# Point mutations in a nanobody against a Xanthomonas barstar domain protein

The target was a barstar (barnase inhibitor) domain-containing protein from Xanthomonas.

Target sequence: MKNLNVIRKLDGMKKYQKWKESWGNSDLDIFSFLSNEGSPEEALVFCKILFPDFVIFNDLIFLDFRFDEKQVSAWATELGNDMENLQIFVNSVHLYDVFGGYQEDVDDAVFEALAEAVEISWGMILRNKFPSQNFVVNRSSGEHGYGPVVNFYQVFYFD

Starting nanobody, numbered sequentially rather than by an antibody scheme: DVQLVESGGGLVQPGGSLRLSCAASGRTFRIEIMGWFRQAPGKEREFIGAINLIVGSSYYALSEKGRFTISRDNSKNTLYLQMNSLRPEDTAVYYCAALYLSSTTKELIVYWGQGTLVTVSS

Predicted complex (target, then binder):
């Protein structure tokens, strides 16, 4: 039997490990943790990042939760009306910012795994919803060890 | 909470070259774009070009095609503007800007430097 992980192994799960240890010698797993400690509403909220809504503006595709037409139009004017670079700018999510109000210390491995999940999800969703378009989905670590960023943009080929 | 300090401006003859620097300090981890603007006396501020820090690509206003190059020193958190083949009409105060789009408010937050004067004159 061969195991295939879609995202990386879940390393640095300190809260889960502490919870599991508090139950002693048991067969508890991450789904037991979700059942006992999880919040369905919080999980659903994060799904709006994994499976985001989109806005189509000037024939470009933008993340709905990052897009405001008034702000984007003002910004385009300031940047010389380069809508493609504006797309790159708007279609970014920094995982530390998503959880910027969270009070507990979280291992960077958790944020890297979350970013990988977002990257995979966006790649699949964009291909499914816009099959005639070409996209790049990029994941990178933040500068100076600050958490990862996931972004996407359209590519137009003229071969 | 982000400060930008430009340097490298001065007097240069037509056809000459100049390299401007912009040192960023403070809470720079949120910055997604850094760019260069200029403002000549009596004119509106004009976009020159920018670098997207997430993907590492640069883009430029069409009017500056081929003469100006933006680069970055990641280890020093410094943005550069290399200007070649300078003309008298390039005389302006050059500004560095750093840009962050808030995920929660969707507001564009822009940090400006104080500017550095470039004079192109015989």
């Amino acid at each position: 039997m061969k195991n295939l992980n879609v995202i990386r192994k879940l390393d640095g799960m300190k809260k889960y490990q502490k919870w599991k240890e508090s139950w002693g010698n048991s067969d508890l797993d991450i789904f037991s943790f979700l059942s006992n400690e999880g919040s369905p509403e919080e999980a659903l909220v994060f799904c709006k990042i994994l499976f985001p809504d989109f806005v189509i503006f000037n024939d470009l595709i933008f993340l709905d939760f990052r897009f405001d037409e008034k702000q984007v139009s003002a910004w385009a004017t300031e940047l010389g009306n380069d809508m493609e670079n504006l797309q790159i700018f708007v279609n970014s999510v920094h995982l530390y910012d998503v959880f910027g109000g969270y009070q507990e210390d979280v291992d960077d491995a958790v944020f890297e795994a979350l970013a990988e999940a977002v990257e995979i999800s966006w790649g699949m969703i964009l291909r499914n919803k816009f099959p005639s378009q070409n996209f790049v989905v990029n994941r990178s670590s933040g500068e100076h060890g600050y958490g990862p960023v996931v972004n996407f943009y359209q590519v137009f080929y003229f071969d | 909470d982000v400060q930008l300090v430009e340097s490298g401006g001065g007097l240069v003859q037509p056809g000459g070259s100049l390299r401007l620097s912009c040192a960023a300090s403070g809470r720079t981890f949120r910055i997604e774009i850094m760019g260069w603007f200029r403002q000549a006396p009596g004119k509106e501020r004009e976009f020159i070009g920018a670098i997207n820090l997430i993907v590492g690509s640069s883009y430029y206003a069409l009017s500056e095609k081929g003469r100006f190059t933006i680069s970055r020193d990641n280890s020093k958190n410094t943005l550069y503007l290399q200007m070649n083949s300078l003309r008298p009409e390039d005389t302006a105060v050059y500004y560095c800007a750093a840009l962050y789009l808030s995920s929660t408010t969707k507001e564009l937050i822009v940090y400006w430097g104080q500017g550095t004067l470039v004079t192109v004159s015989s």

All structures and outcomes described here were computational predictions, and none was verified by experiment.

## F29L

The predicted consequence of F29L was weakened binding. In the starting design, Phe29 of the binder's CDR1 lay against Tyr146 in a target loop, whereas the mutant could not be placed reliably on the target. Leucine is hydrophobic but shorter and branched, and it may have lacked the reach to cover the tyrosine ring.

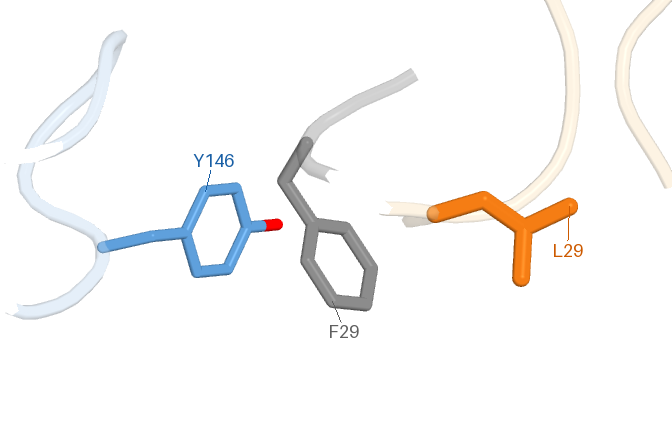
F29L laid onto the earlier design's pose, with the old side chain in gray, the new one in orange and target Tyr146 in blue. Only one of the repeated predictions is pictured each time, with dashes for its possible hydrogen bonds; some don't hold up in repeat predictions, and the text doesn't count them.

## Y100F

Predicted binding by the Y100F mutant resembled that of the starting design, which was retained. Tyr100 in the binder's CDR3 only grazed target Phe89 and Asp97, and phenylalanine kept the glancing contact with Phe89. The tyrosine hydroxyl therefore appeared to contribute little.

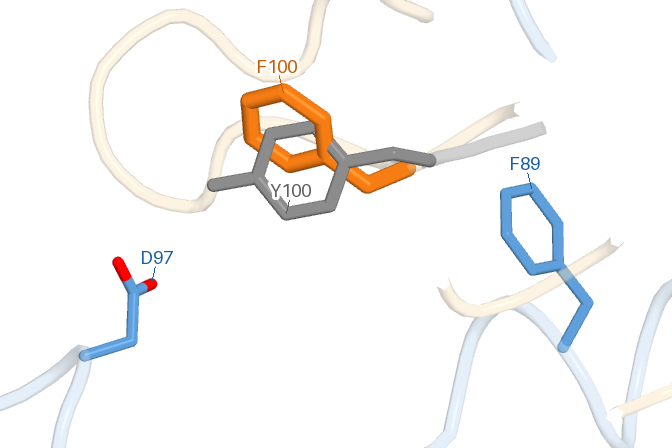
Y100F with target Phe89 and Asp97.

## L101E

Upon the L101E mutation, the complex was predicted to form less readily. Leu101 in CDR3 had rested against target Arg66, Phe89 and Val90, with a backbone hydrogen bond to Arg66, but the mutant had no dependable binding geometry. Although glutamate can pair with arginine, the cost of placing a charge beside Phe89 and Val90 probably outweighed any such attraction.

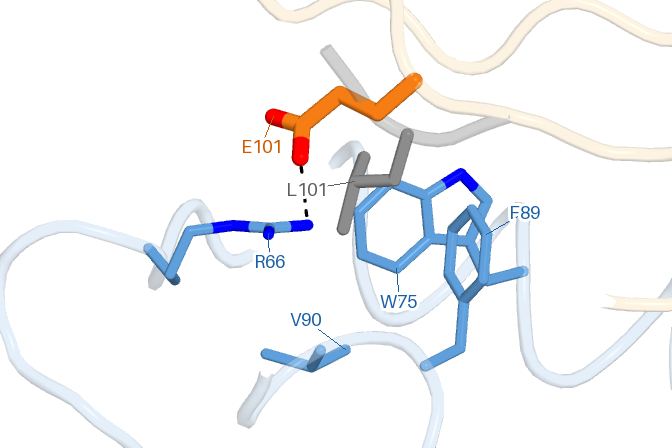
L101E with target Arg66, Trp75, Phe89 and Val90.

## Y59K

When Y59K was introduced into the starting design, modelled binding declined. Tyr59 in CDR2 had leaned on target Asp82 and Asn85, and the position of the mutant on the target was uncertain. A lysine might seem suited to a neighbouring aspartate, but the result suggested that the broad ring served this surface better than a flexible, charged chain.

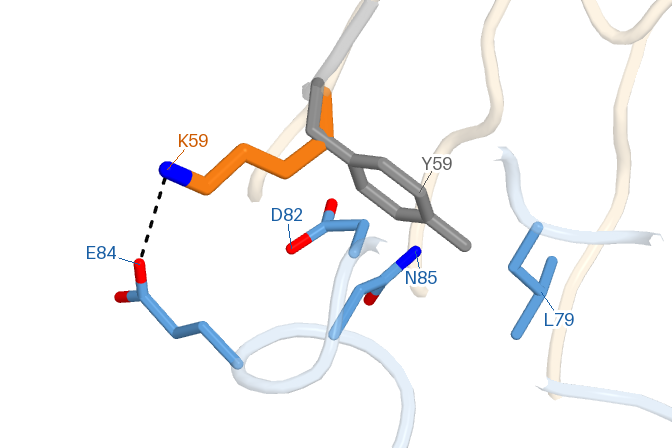
Y59K with target Leu79, Asp82, Glu84 and Asn85.

## I109S

I109S resulted in weaker predicted binding. Ile109 in CDR3 had made no consistent contact with the target, and the mutant gave no trustworthy complex, so contacts did not explain the loss. One possibility was that isoleucine supported the shape of the binder's own loop in a way that a small polar serine could not.

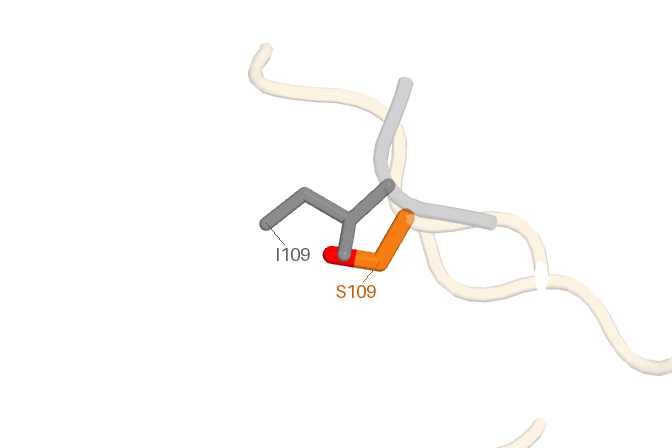
I109S, with no target residue near enough to be drawn.

## Y100K

Computed binding by the Y100K mutant trailed that of the starting design. Binder Tyr100 had only skimmed target Phe89 and Asp97, yet with lysine there the nanobody found no well-defined placement. Since phenylalanine had been tolerated, the loss of the ring or the added charge was a likelier cause than the missing hydroxyl.

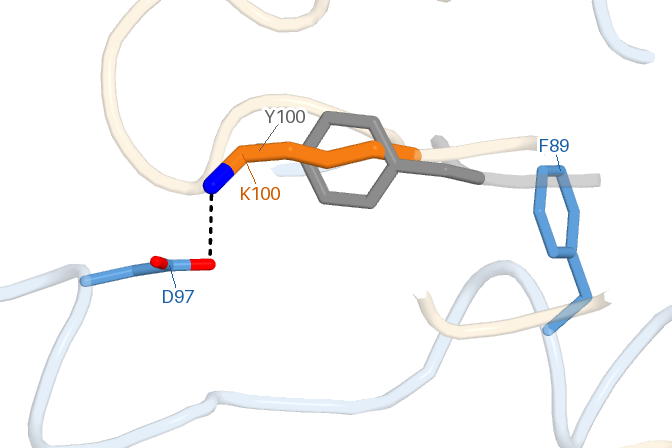
Y100K with target Phe89 and Asp97.

## Y100R

With Y100R, the complex was expected to form less readily than with the starting design. No reliable arrangement emerged, and thus no evidence that the binder's new arginine paired with target Asp97. Its flat guanidinium group can stack on rings such as that of target Phe89, but it apparently could not stand in for an uncharged aromatic side chain.

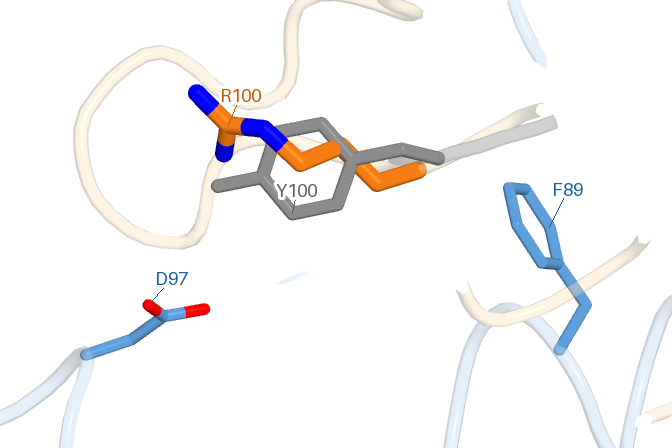
Y100R with target Phe89 and Asp97.

## I33M

When I33M was introduced into the starting design, predicted binding improved, and the mutant became the best design so far. Met33 in CDR1 lay against target Phe89, as isoleucine had, and the differences arose elsewhere. Binder Arg30 gained a hydrogen bond to target Tyr146, binder Phe47 reached target Gly80, and binder Leu99 exchanged target Trp75 for Leu79.

Methionine is unbranched and more flexible than isoleucine, so it may have kept the hydrophobic contact while letting the nanobody settle more favourably against the target's helices. I33M was carried into all later mutants.

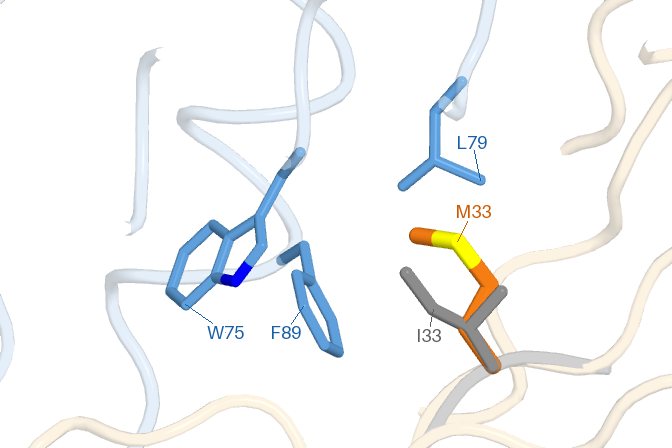
I33M with target Trp75, Leu79 and Phe89.

## L108Y

The computed consequence of L108Y was greatly weakened binding relative to the I33M design. Leu108 in CDR3 had nestled against target Trp75 and Phe89, both on helices, and the mutant could not be positioned with confidence. Tyrosine added both bulk and a hydroxyl, and that polar tip may have been hard to accommodate among hydrophobic side chains.

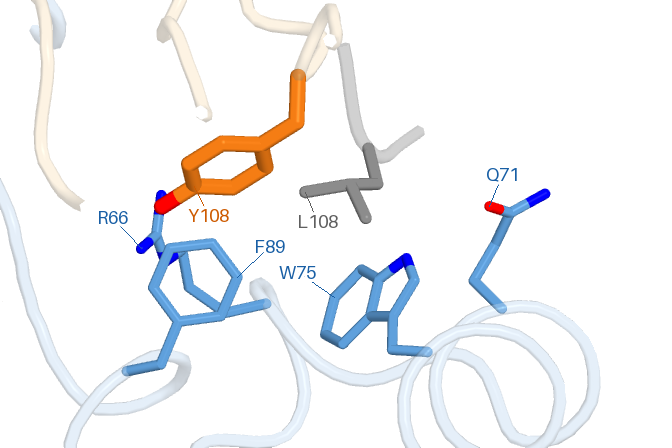
L108Y laid onto the earlier design's pose, with target Arg66, Gln71, Trp75 and Phe89.

## Y100N

Predicted binding by the Y100N mutant fell far behind that of the best design so far. Binder Tyr100 had brushed target Asp97, whereas asparagine brushed Phe89. Further away, binder Arg30 lost its hydrogen bond and packing with target Tyr146, and framework Lys76 parted from target Glu143. These remote losses suggested that the ring at position 100 helped to hold the nanobody's binding surface in register.

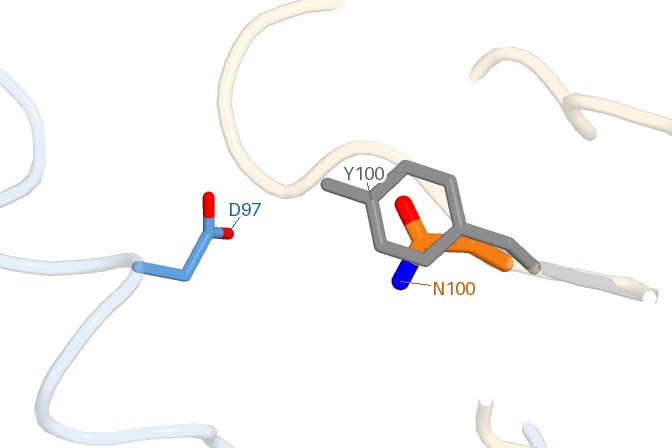
Y100N with target Asp97.

## L108F

Upon the L108F mutation, the complex was predicted to form more readily than with I33M alone. Binder Phe108 kept leucine's contacts with target Trp75 and Phe89, extended to Gln71, Val72 and Leu86, and made a backbone hydrogen bond to Gln71. Binder Met33, Leu99 and Glu107 also gained contacts with target Leu79, Trp75 and Gln71, respectively. In exchange, binder Arg30 left target Tyr146, and binder Ile54 left target Val149.

The larger ring seemed to fill the hydrophobic space between the helices more completely. Because tyrosine had fared so poorly in the same background, its hydroxyl was the probable liability. The double mutant became the best design so far and the parent of subsequent mutants.

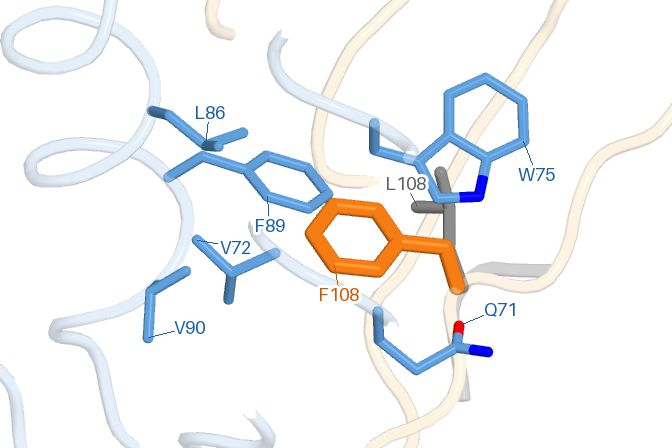
L108F with target Gln71, Val72, Trp75, Leu86, Phe89 and Val90.

## V110M

When V110M was introduced into the best design so far, modelled binding declined sharply. Val110 in CDR3 had sat against target Trp75, and the mutant lacked a credible bound arrangement. With binder Leu99 and Phe108 already gathered around the same tryptophan, there may have been room for a compact valine but not for a longer methionine.

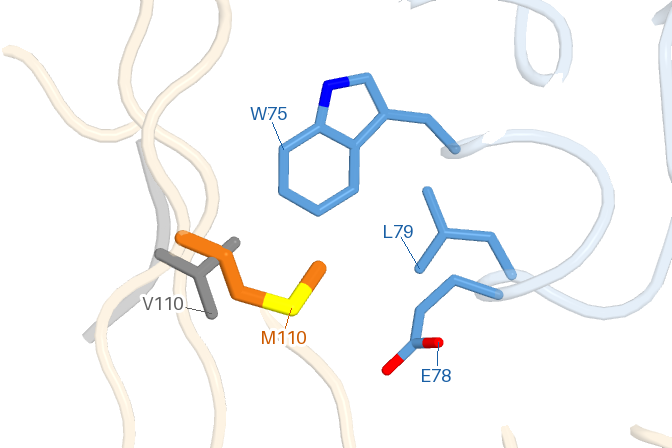
V110M with target Trp75, Glu78 and Leu79.

## Y100Q

Y100Q led to much weaker predicted binding. Binder Tyr100 had made only marginal contact with target Phe89, too little to explain why the mutant could no longer be placed reliably. Lysine, arginine, asparagine and glutamine had all been unfavourable here while phenylalanine was neutral, which pointed to a need for an aromatic ring, perhaps to brace CDR3.

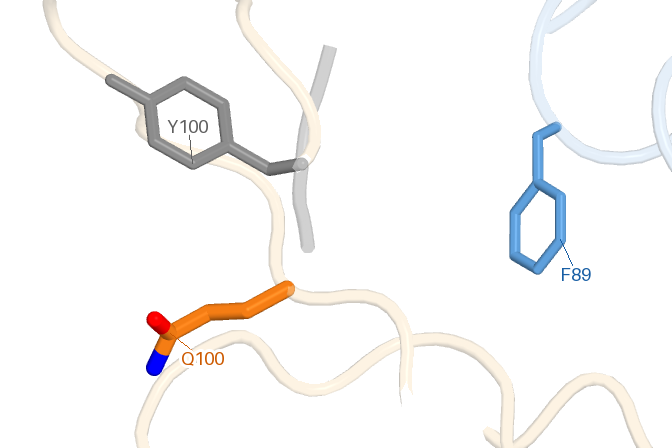
Y100Q with target Phe89.

## F29M

Computed binding by the F29M mutant was similar to that of the best design so far, and the mutation was not kept. Binder Met29 preserved the contact with target Tyr146. Binder Arg30 regained its hydrogen bond and packing with that tyrosine, and binder Ile54 returned to target Val149, without net benefit. Methionine may have supplied the reach that leucine lacked, although the two were tried in different backgrounds.

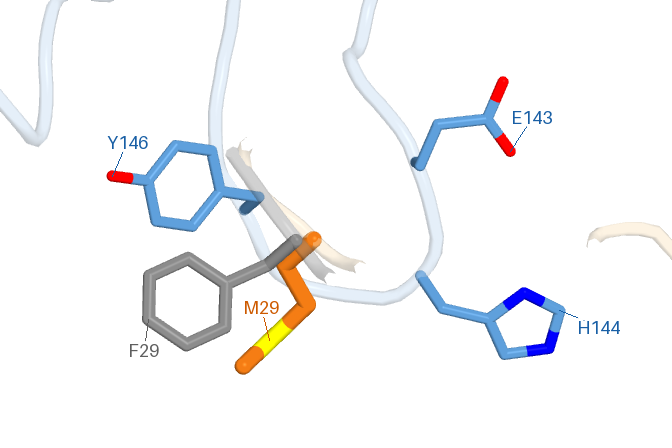
F29M with target Glu143, His144 and Tyr146.

## L101A

With L101A, the complex was expected to form far less readily. Binder Ala101 retained the backbone hydrogen bond to target Arg66 and the contact with Phe89, but lost leucine's packing against Arg66 and Val90. Binder Phe47 and Phe108 also drew away from target Gly80 and Val72, respectively, and renewed contacts between binder Arg30 and target Tyr146 did not compensate. Together with L101E, this implied that the position needed a side chain both sizeable and nonpolar.

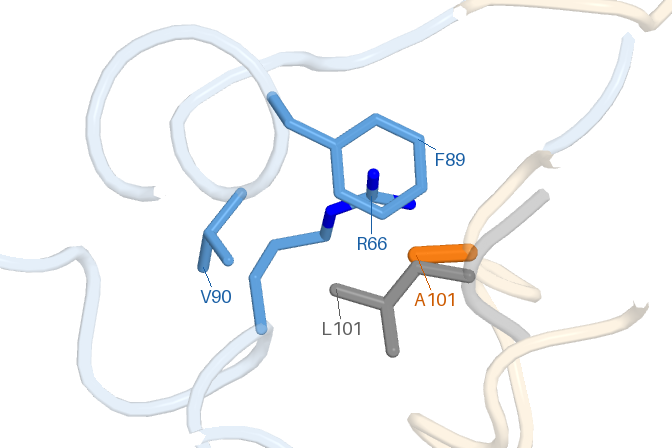
L101A with target Arg66, Phe89 and Val90.

## I54Q

When I54Q was introduced into the best design so far, predicted binding dropped steeply. Ile54 in CDR2 had rested on Asn151 in a target strand, and the mutant's binding geometry was unresolved. Glutamine could in principle hydrogen-bond to asparagine, but this face of the strand, which also carried target Val149, seemed to prefer a branched hydrophobic partner.

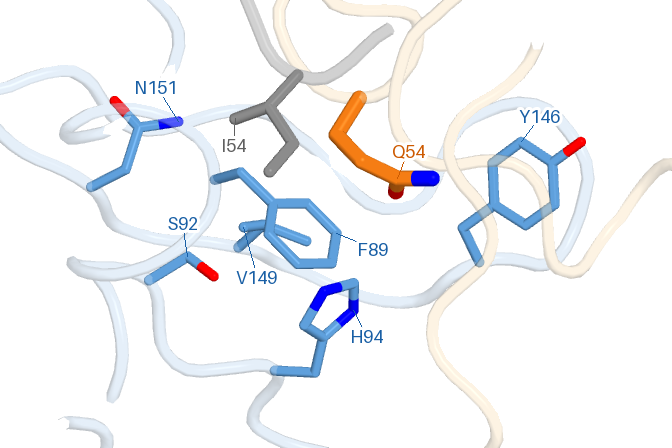
I54Q with target Phe89, Ser92, His94, Tyr146, Val149 and Asn151.

## K106V

The predicted consequence of K106V was weakened binding. Lys106 in CDR3 had stretched along the target loop from Phe65 to Asp68 and hydrogen-bonded to the backbone of Asp64. Valine still touched target Arg66, Phe67 and Asp68, but lost Phe65 and the hydrogen bond. Binder Glu107 also left target Gln71, while binder Arg30 regained packing with target Tyr146. Lysine's length and terminal amino group probably suited this loop better than a short nonpolar side chain.

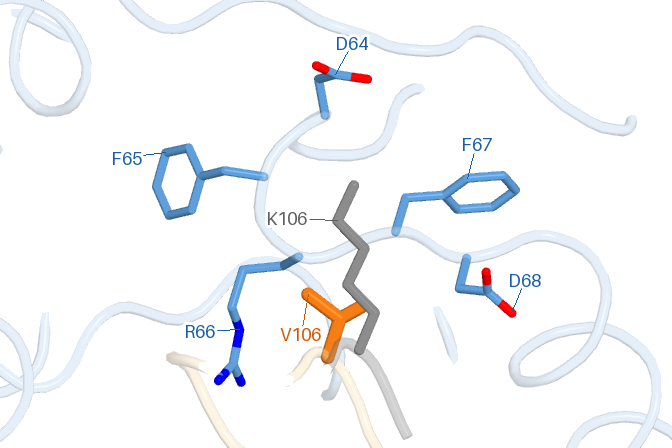
K106V with target Asp64, Phe65, Arg66, Phe67 and Asp68.

## I33M with L108F

The best design overall carried I33M and L108F. Its predicted binding was far better than that of the starting nanobody, although confidence in the modelled interface was only moderate.

Final sequence: DVQLVESGGGLVQPGGSLRLSCAASGRTFRIEMMGWFRQAPGKEREFIGAINLIVGSSYYALSEKGRFTISRDNSKNTLYLQMNSLRPEDTAVYYCAALYLSSTTKEFIVYWGQGTLVTVSS

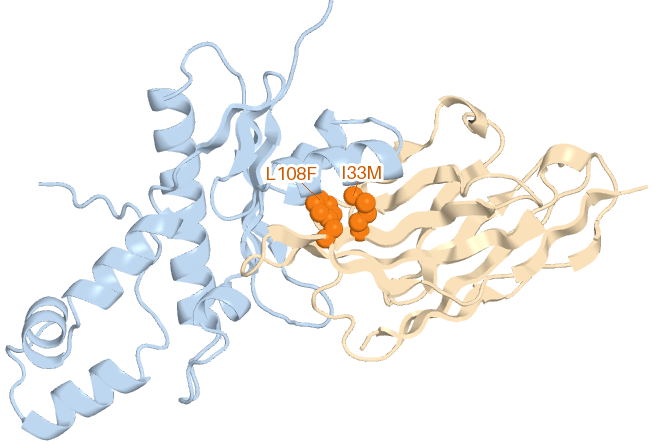
The whole final complex, with the target in pale blue, the binder in pale orange and the I33M and L108F side chains as orange spheres.

The predictions favoured a binder that covered the target's hydrophobic helical surface around Trp75, Leu79, Leu86, Phe89 and Val90 with closely fitted nonpolar side chains. On the binder, this meant a flexible methionine at 33, a leucine at 101, a phenylalanine at 108 and a compact valine at 110. Around that core, they favoured a long hydrogen-bond donor at 106 for the target's Asp64 loop, a branched hydrophobic residue at 54 for the strand, and tyrosine at 59 against target Asp82 and Asn85. Phenylalanine or methionine at 29 suited target Tyr146. An aromatic ring at binder position 100 and isoleucine at 109 were also preferred, despite little or no direct contact.

The changes to avoid, according to the predictions, were charged or polar replacements at binder positions 54, 59, 100, 101 and 109, even where a complementary target residue lay nearby. Also disfavoured were shorter side chains at 101 and 106, leucine at 29, the longer methionine at 110 and a hydroxyl on the ring at 108.